One phenylalanine sits among the arginines and lysines of our site, an oily ring in highly charged company. It belongs to our target, holo-[acyl-carrier-protein] synthase from Insolitispirillum peregrinum.

Here is the target: MSTEQAAAMNWAGGKDDFRNSDIYVSLVKNVLIGTMGHKTERSDGRMILGIGSDLVDIRRIQKTIERFGERFLQRTFTGQECEAARQRTTEAAYYGFFAKRFAAKEAGAKALGTGIAKGLRFCDFEVISLQGGQPSLRMHGLALALLREKLPAGWREQIHLSLSDEWPLAQAYVICSAIPGEISAG

And here is the starting minibinder, 91 residues long: GQTVEEWIQEKLEALKKEIKKSMDPKDAKELADRLEKAAKKVVKKAKKNPGATDEEIKKAFKDAMELVIDSVFLQRGLDPEILMELFEALD

The predicted pose of the binder on its target:
Amino acid sequence: MSTEQAAAMNWAGGKDDFRNSDIYVSLVKNVLIGTMGHKTERSDGRMILGIGSDLVDIRRIQKTIERFGERFLQRTFTGQECEAARQRTTEAAYYGFFAKRFAAKEAGAKALGTGIAKGLRFCDFEVISLQGGQPSLRMHGLALALLREKLPAGWREQIHLSLSDEWPLAQAYVICSAIPGEISAG
Amino acid sequence: GQTVEEWIQEKLEALKKEIKKSMDPKDAKELADRLEKAAKKVVKKAKKNPGATDEEIKKAFKDAMELVIDSVFLQRGLDPEILMELFEALD
């Protein structure tokens, strides 16, 4: 378990905890910098660009889907996310699936730290499944461009996502990092 | 008939009414201010482009309002039901 994941698991989420999140980000950054500070530009180097978290009431997501259906889903989730949701076999799993991804998009936007006037869209953030079924966050369009603006020259982005739920709540944590660039890695 | 500018103002006021009804005052003020600024930019650009049709201007306005709404809700973590109610008021 990474230092970022362990610290995220130890902290309560929410808007009032943002000041504590600033202290947390500073602490995690100092730990990472401490291991990298004398060894800059090595393959294990990195810096945290931002952290975001969000907590979502699954029941609100359910009610929104019930009232607005396809209009809500198509505005908020990608086709791939909607397709993956259809693999869920119970209503609880179905609504929890969407609630976690809604939280992930909000957490991703908060991690960018760019403010509201930038024109971010929900589908600029996409939760995908990696090999082995692990969720990951991909940024597109303006979100990706804004993340890349935060990179030092020659560095590339790395995004970490953690999802969890315990009825009636779903939560997401996003950490955006810069790591030394190797151009062909994509 | 109604000018496209009058139509824009009418839609903007409908959004502001729904915002005031549904949202916490602090969030409501921020969203309303941003929507108004974006609407003014659309009108200003329309005046500078005499070749734009009313339909193009209305689409530009709707796209601008939706973008502001998405951005605010995404960044503030606001209630998705309210998000969709605002889109209905825009339609």

Every structure is predicted, and every verdict on binding is computed from those structures rather than measured. Each round mutates the parent sequence, our best binder so far. Mutated positions are the binder's, and the residues they touch are the target's.

## Round 1

We begin with Glu66Gln+Asp79Trp+Glu81Tyr, replacing three acids that form salt bridges: Glu66 with Arg75, Asp79 with Arg60, and Glu81 with Lys63 and Arg67. The variant's predicted grip loosens. All three replacements still touch the target, and Tyr81 hydrogen-bonds to Arg67, but their bridges are gone. Lost charge pairing may be responsible, though we cannot single out one mutation.

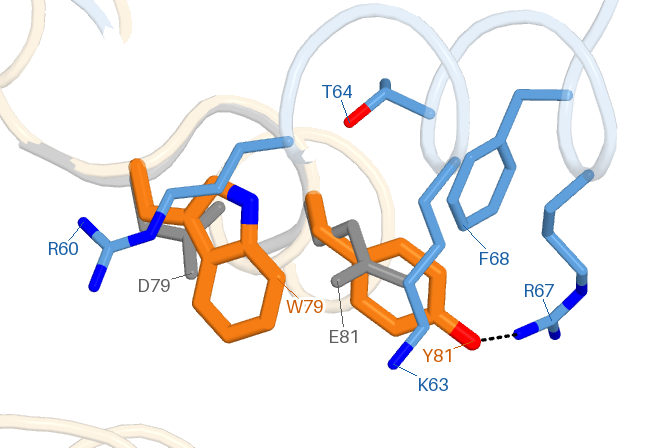
Glu81Tyr and Asp79Trp near Arg60, Lys63 and Arg67, with old side chains gray, new ones orange and target residues blue. The close-ups each come from a single predicted structure, whose polar contacts are dashed; the text goes by what most predictions agree on, which may be fewer bonds.

## Round 2

Glu88Trp replaces a helix 4 acid that rests against Phe68 and pairs with Arg71. This sequence is predicted to bind more loosely. Tryptophan keeps the Phe68 contact, but its ring apparently cannot make up for the salt bridge.

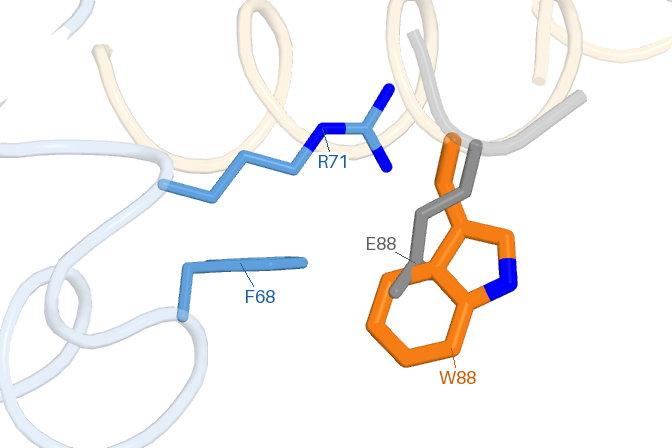
Glu88Trp beside Phe68 and Arg71.

## Round 3

Now consider Ser71Phe+Leu74Thr+Met84Phe. Ser71 hydrogen-bonds to the backbone of Gly119 and Leu120. Leu74 nestles among Ala109, Leu120, Phe122, Phe125 and their charged neighbors, while Met84 lies against Phe68, Arg71, Phe72 and Arg75. Predicted engagement drops sharply. The binder finds no reliable placement, and any of these changes could have spoiled the fit.

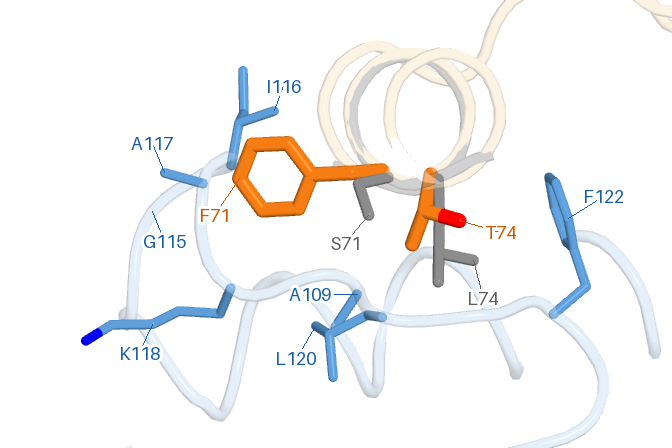
Leu74Thr and Ser71Phe laid onto the earlier pose, near Ala109, Ile116, Leu120 and Phe122.

## Round 4

Glu81Asn removes the charge that pairs with Lys63 and Arg67. Once it is introduced, the modelled interaction stays about as strong, so we keep the parent sequence. Asparagine hydrogen-bonds to Thr64, Arg67 and the Arg60 backbone, which seems to compensate for both bridges.

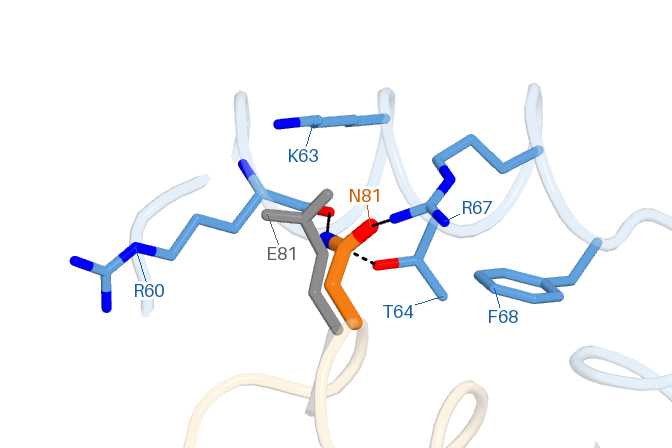
Glu81Asn near Arg60, Lys63, Thr64 and Arg67, with the old binder laid onto the new pose.

## Round 5

Leu74Asp changes the leucine in the pocket beside Phe122. As I read the prediction, this is a large loss for binding. No dependable pose emerges. Aspartate is shorter and costly to strip of water, probably a poor match for these greasy walls.

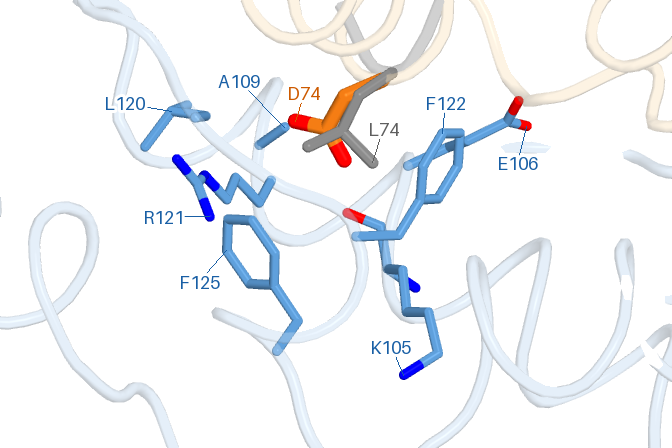
Leu74Asp laid onto the earlier pose, among Ala109, Leu120, Phe122 and Phe125.

## Round 6

Asp79Val alters the loop residue that pairs with Arg60. Against the parent sequence, it ranks lower for predicted binding. Valine touches Arg60 without a salt bridge, and the binder's Pro80 and Glu81 lose packing against Thr64. The acid may help seat this turn.

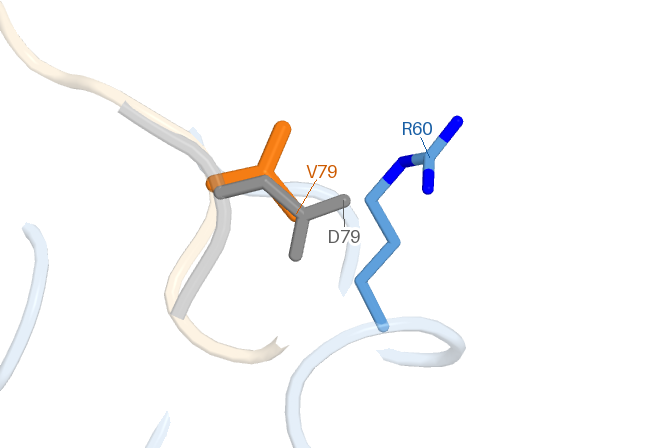
Asp79Val beside Arg60.

## Round 7

Next comes Leu67Ile+Ser71Val+Glu81Ser. Leu67 lies against Gly119 and Arg121, Ser71 bonds to the nearby backbone, and Glu81 pairs with Lys63 and Arg67. The computed grip loosens greatly. Ile67 keeps its partners, but Val71 loses the hydrogen bonds, Ser81 loses the bridges, and three binder residues leave Ile116. I suspect the missing hydroxyl at 71, though it is not tested alone.

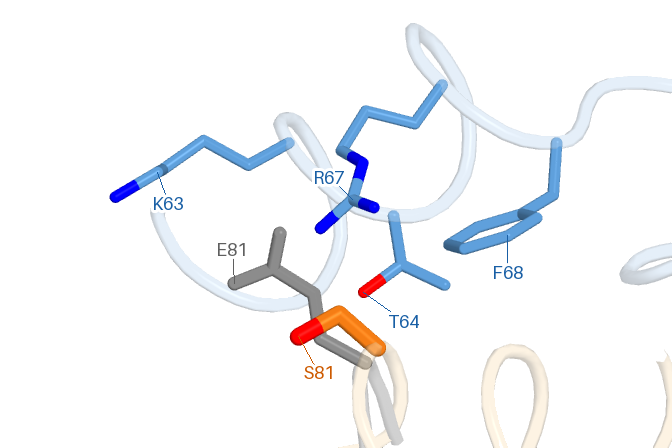
Glu81Ser near Lys63, Thr64 and Arg67.

## Round 8

Val72Gly removes a helix 3 side chain that leans on Ile116. This sequence is expected to bind far more loosely. Glycine makes no lasting contact, and the binder's Arg34 also leaves Ile116. Lost hydrophobic cover and a floppier helix are both plausible causes.

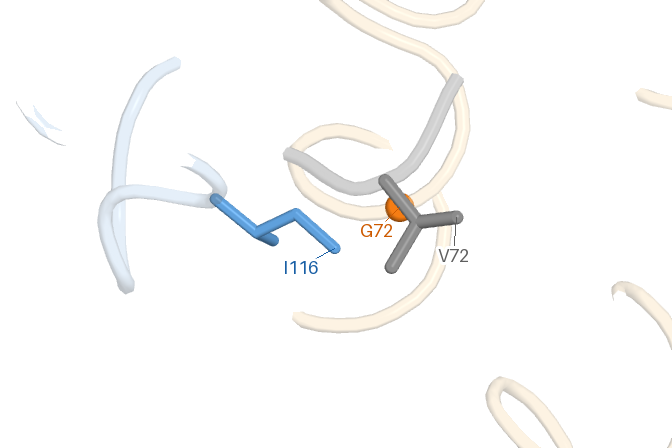
Val72Gly beside Ile116.

## Round 9

Lys41Ile changes a helix 2 residue with no stable target contact. Predicted engagement improves, and this becomes the parent sequence. Isoleucine makes no lasting contact either, but the pose shifts: the binder's Asp70 gains Arg121 and a hydrogen bond to the Phe122 backbone, and its Phe73 meets Phe122, while a few other contacts lapse. The benefit looks indirect.

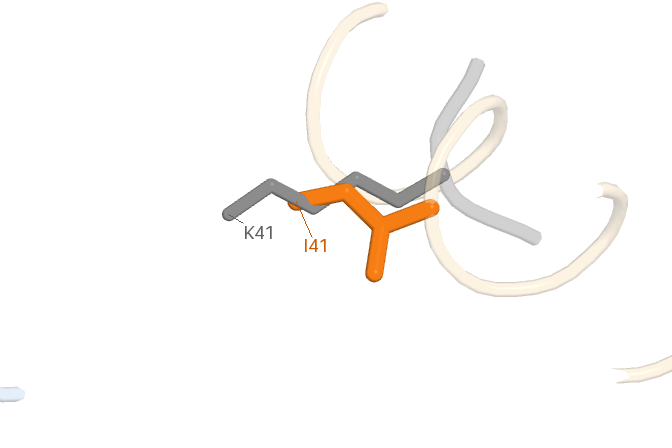
Lys41Ile, with no target residue close enough to draw.

## Round 10

Glu56Gln neutralizes a helix 3 acid that has no regular partner on the target. With it in place, the modelled interaction weakens sharply. Gln56 only grazes Trp11, and in a shifted pose the binder's Asp70 loses Arg121 and Phe122. The contacts do not explain why so mild a change moves the binder.

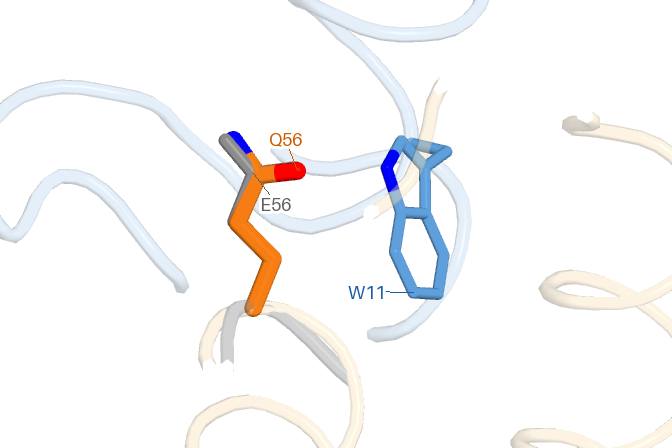
Glu56Gln near Trp11, with the old binder laid onto the new pose.

## Round 11

Ala32Ile+Lys37Glu+Ala60Gly changes three residues, none in steady contact with the target. I read the prediction as a loss for binding. Glu37 gains a salt bridge to Lys118, while Ile32 and Gly60 stay clear. However, the pose moves, and the binder's Asp70 and Ser71 lose bonds to the target backbone, perhaps outweighing the new bridge.

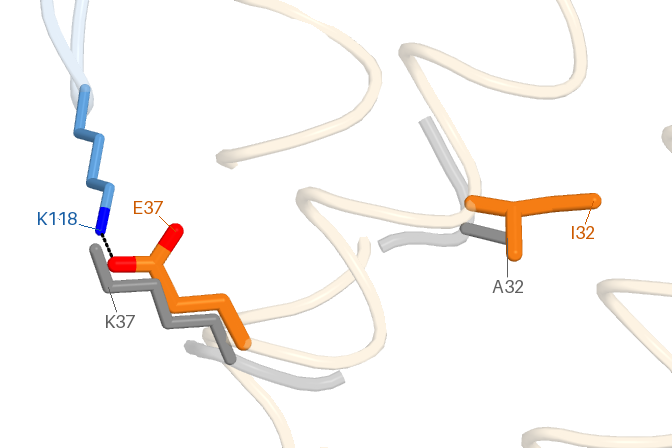
Lys37Glu and Ala32Ile, with the target's Lys118.

## Round 12

Glu66Phe replaces an acid that now only brushes Arg75 and Arg121. Beside the parent sequence, it ranks far lower for predicted binding. The ring settles against Arg75, but the binder shifts, and its Leu67 and Asp70 lose Arg121. An acid may suit these arginines even without a steady bridge.

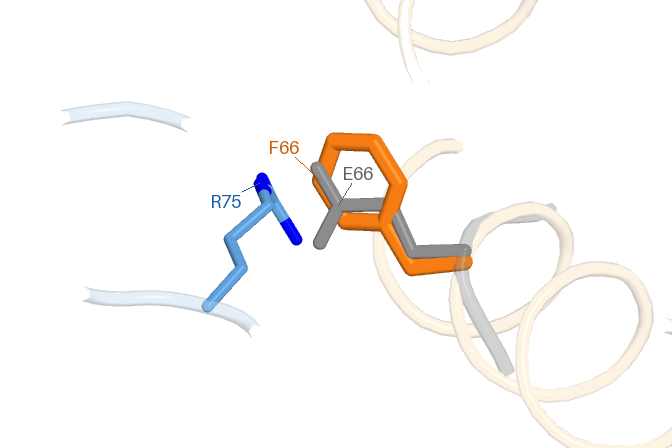
Glu66Phe beside Arg75, with the old binder laid onto the new pose.

## Round 13

Leu74Trp enlarges the side chain in the Phe122 pocket. The predicted grip loosens greatly. Tryptophan keeps leucine's partners, reaches Phe125 and hydrogen-bonds to the Leu120 backbone. Yet the binder moves, its Leu67 leaving Gly119 and Arg121, and its Arg34 leaving Ile116. The ring is probably too bulky.

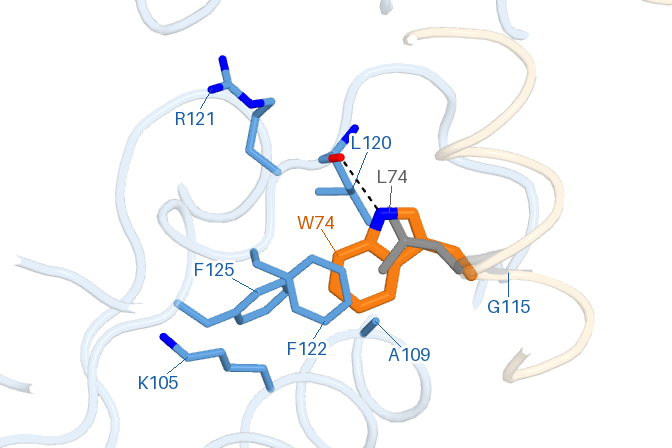
Leu74Trp among Lys105, Ala109, Leu120 and Phe122, with the old binder laid onto the new pose.

## Round 14

Leu74Lys replaces the same leucine, whose neighbors include Lys105, Glu106 and Arg121. This sequence is predicted to bind far more loosely. As with aspartate, there is no trustworthy pose, suggesting that the pocket resists a charge of either sign.

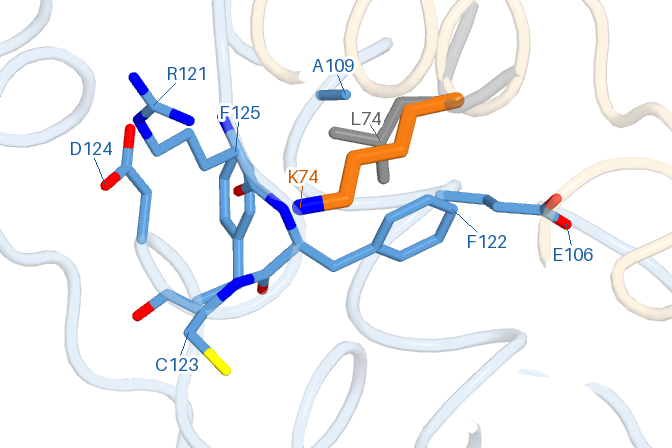
Leu74Lys laid onto the earlier pose, near Glu106, Ala109, Arg121 and Phe122.

## Round 15

Now take Glu56Gln+Asp70Glu+Val72Tyr. Glu56 has no steady partner, Asp70 holds Arg121 and Phe122, and Val72 leans on Ile116. Computed engagement improves, giving us a new parent sequence. Gln56 stays clear, Glu70 keeps aspartate's contacts, and Tyr72 covers Ile116. The pose shifts, and the binder's Arg34 bonds to the backbone of Val31 and Ile33. Since Glu56Gln alone fares badly, context matters, but we cannot separate the contributions of the other two.

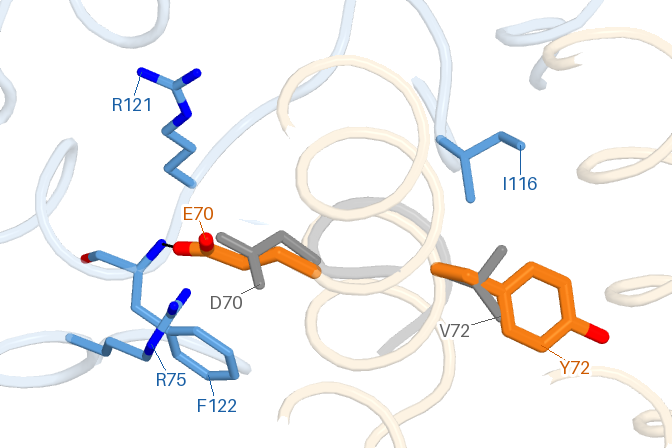
Asp70Glu and Val72Tyr near Ile116, Arg121 and Phe122, with the old binder laid onto the new pose.

## Round 16

Lys45Phe changes a helix 2 residue lying against Trp11 and Ile23. Once it is introduced, the predicted interaction weakens. Phenylalanine trades Trp11 for Phe18, and the binder's Arg34 loses Val31 and Ile33. The ring may pull this helix out of position.

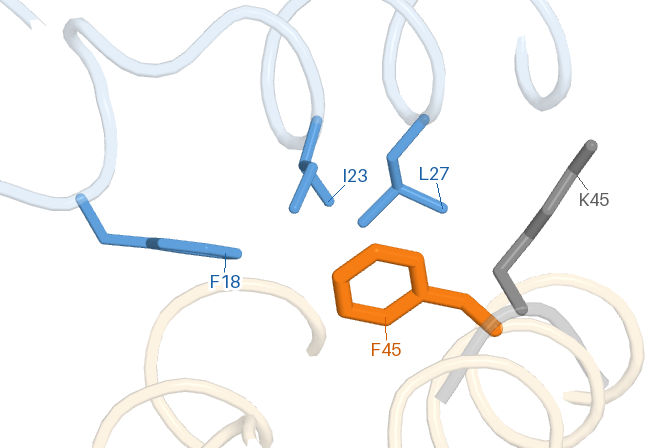
Lys45Phe near Phe18, Ile23 and Leu27, with the old binder laid onto the new pose.

## What this target wants

Our best design carries Lys41Ile+Glu56Gln+Asp70Glu+Val72Tyr. It has a confidently modelled interface and is predicted to bind better than the starting binder.

Here is its sequence: GQTVEEWIQEKLEALKKEIKKSMDPKDAKELADRLEKAAKIVVKKAKKNPGATDEQIKKAFKDAMELVIESYFLQRGLDPEILMELFEALD

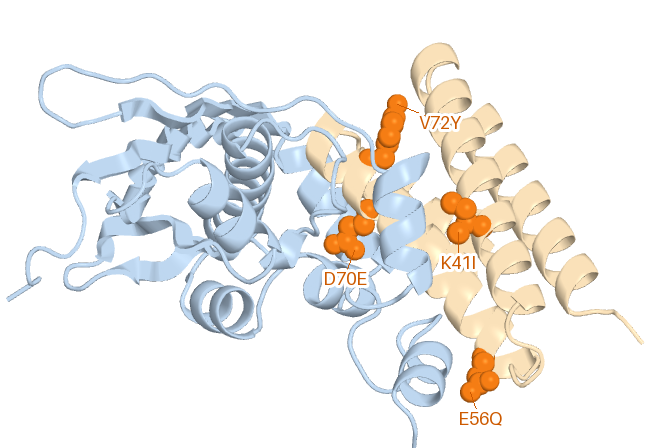
The final complex, with the target pale blue, the binder pale orange and side chains that differ from the start as orange spheres.

The predictions favor leucine at binder position 74, filling the pocket beside the target's Phe122. Around it, they favor an acid at 70, a side chain at 72 that covers Ile116, and probably serine at 71 to bond with the target backbone. Acids are preferred at 66, 79 and 88, facing the target's arginines, while 81 also accepts asparagine.

On helix 2, the models favor isoleucine at 41, which ends up against the target's Ser26 and Leu27, and lysine over phenylalanine at 45. The binder's Pro80 and Met84 cover the target's Phe72 and its neighbors, though neither is tested alone.

The predictions argue against charge or extra bulk at 74, glycine at 72, and hydrophobic replacements for the arginine-facing acids. They also caution against accepting a new contact that costs the binder its hold on the target's stretch from Ile116 to Phe122.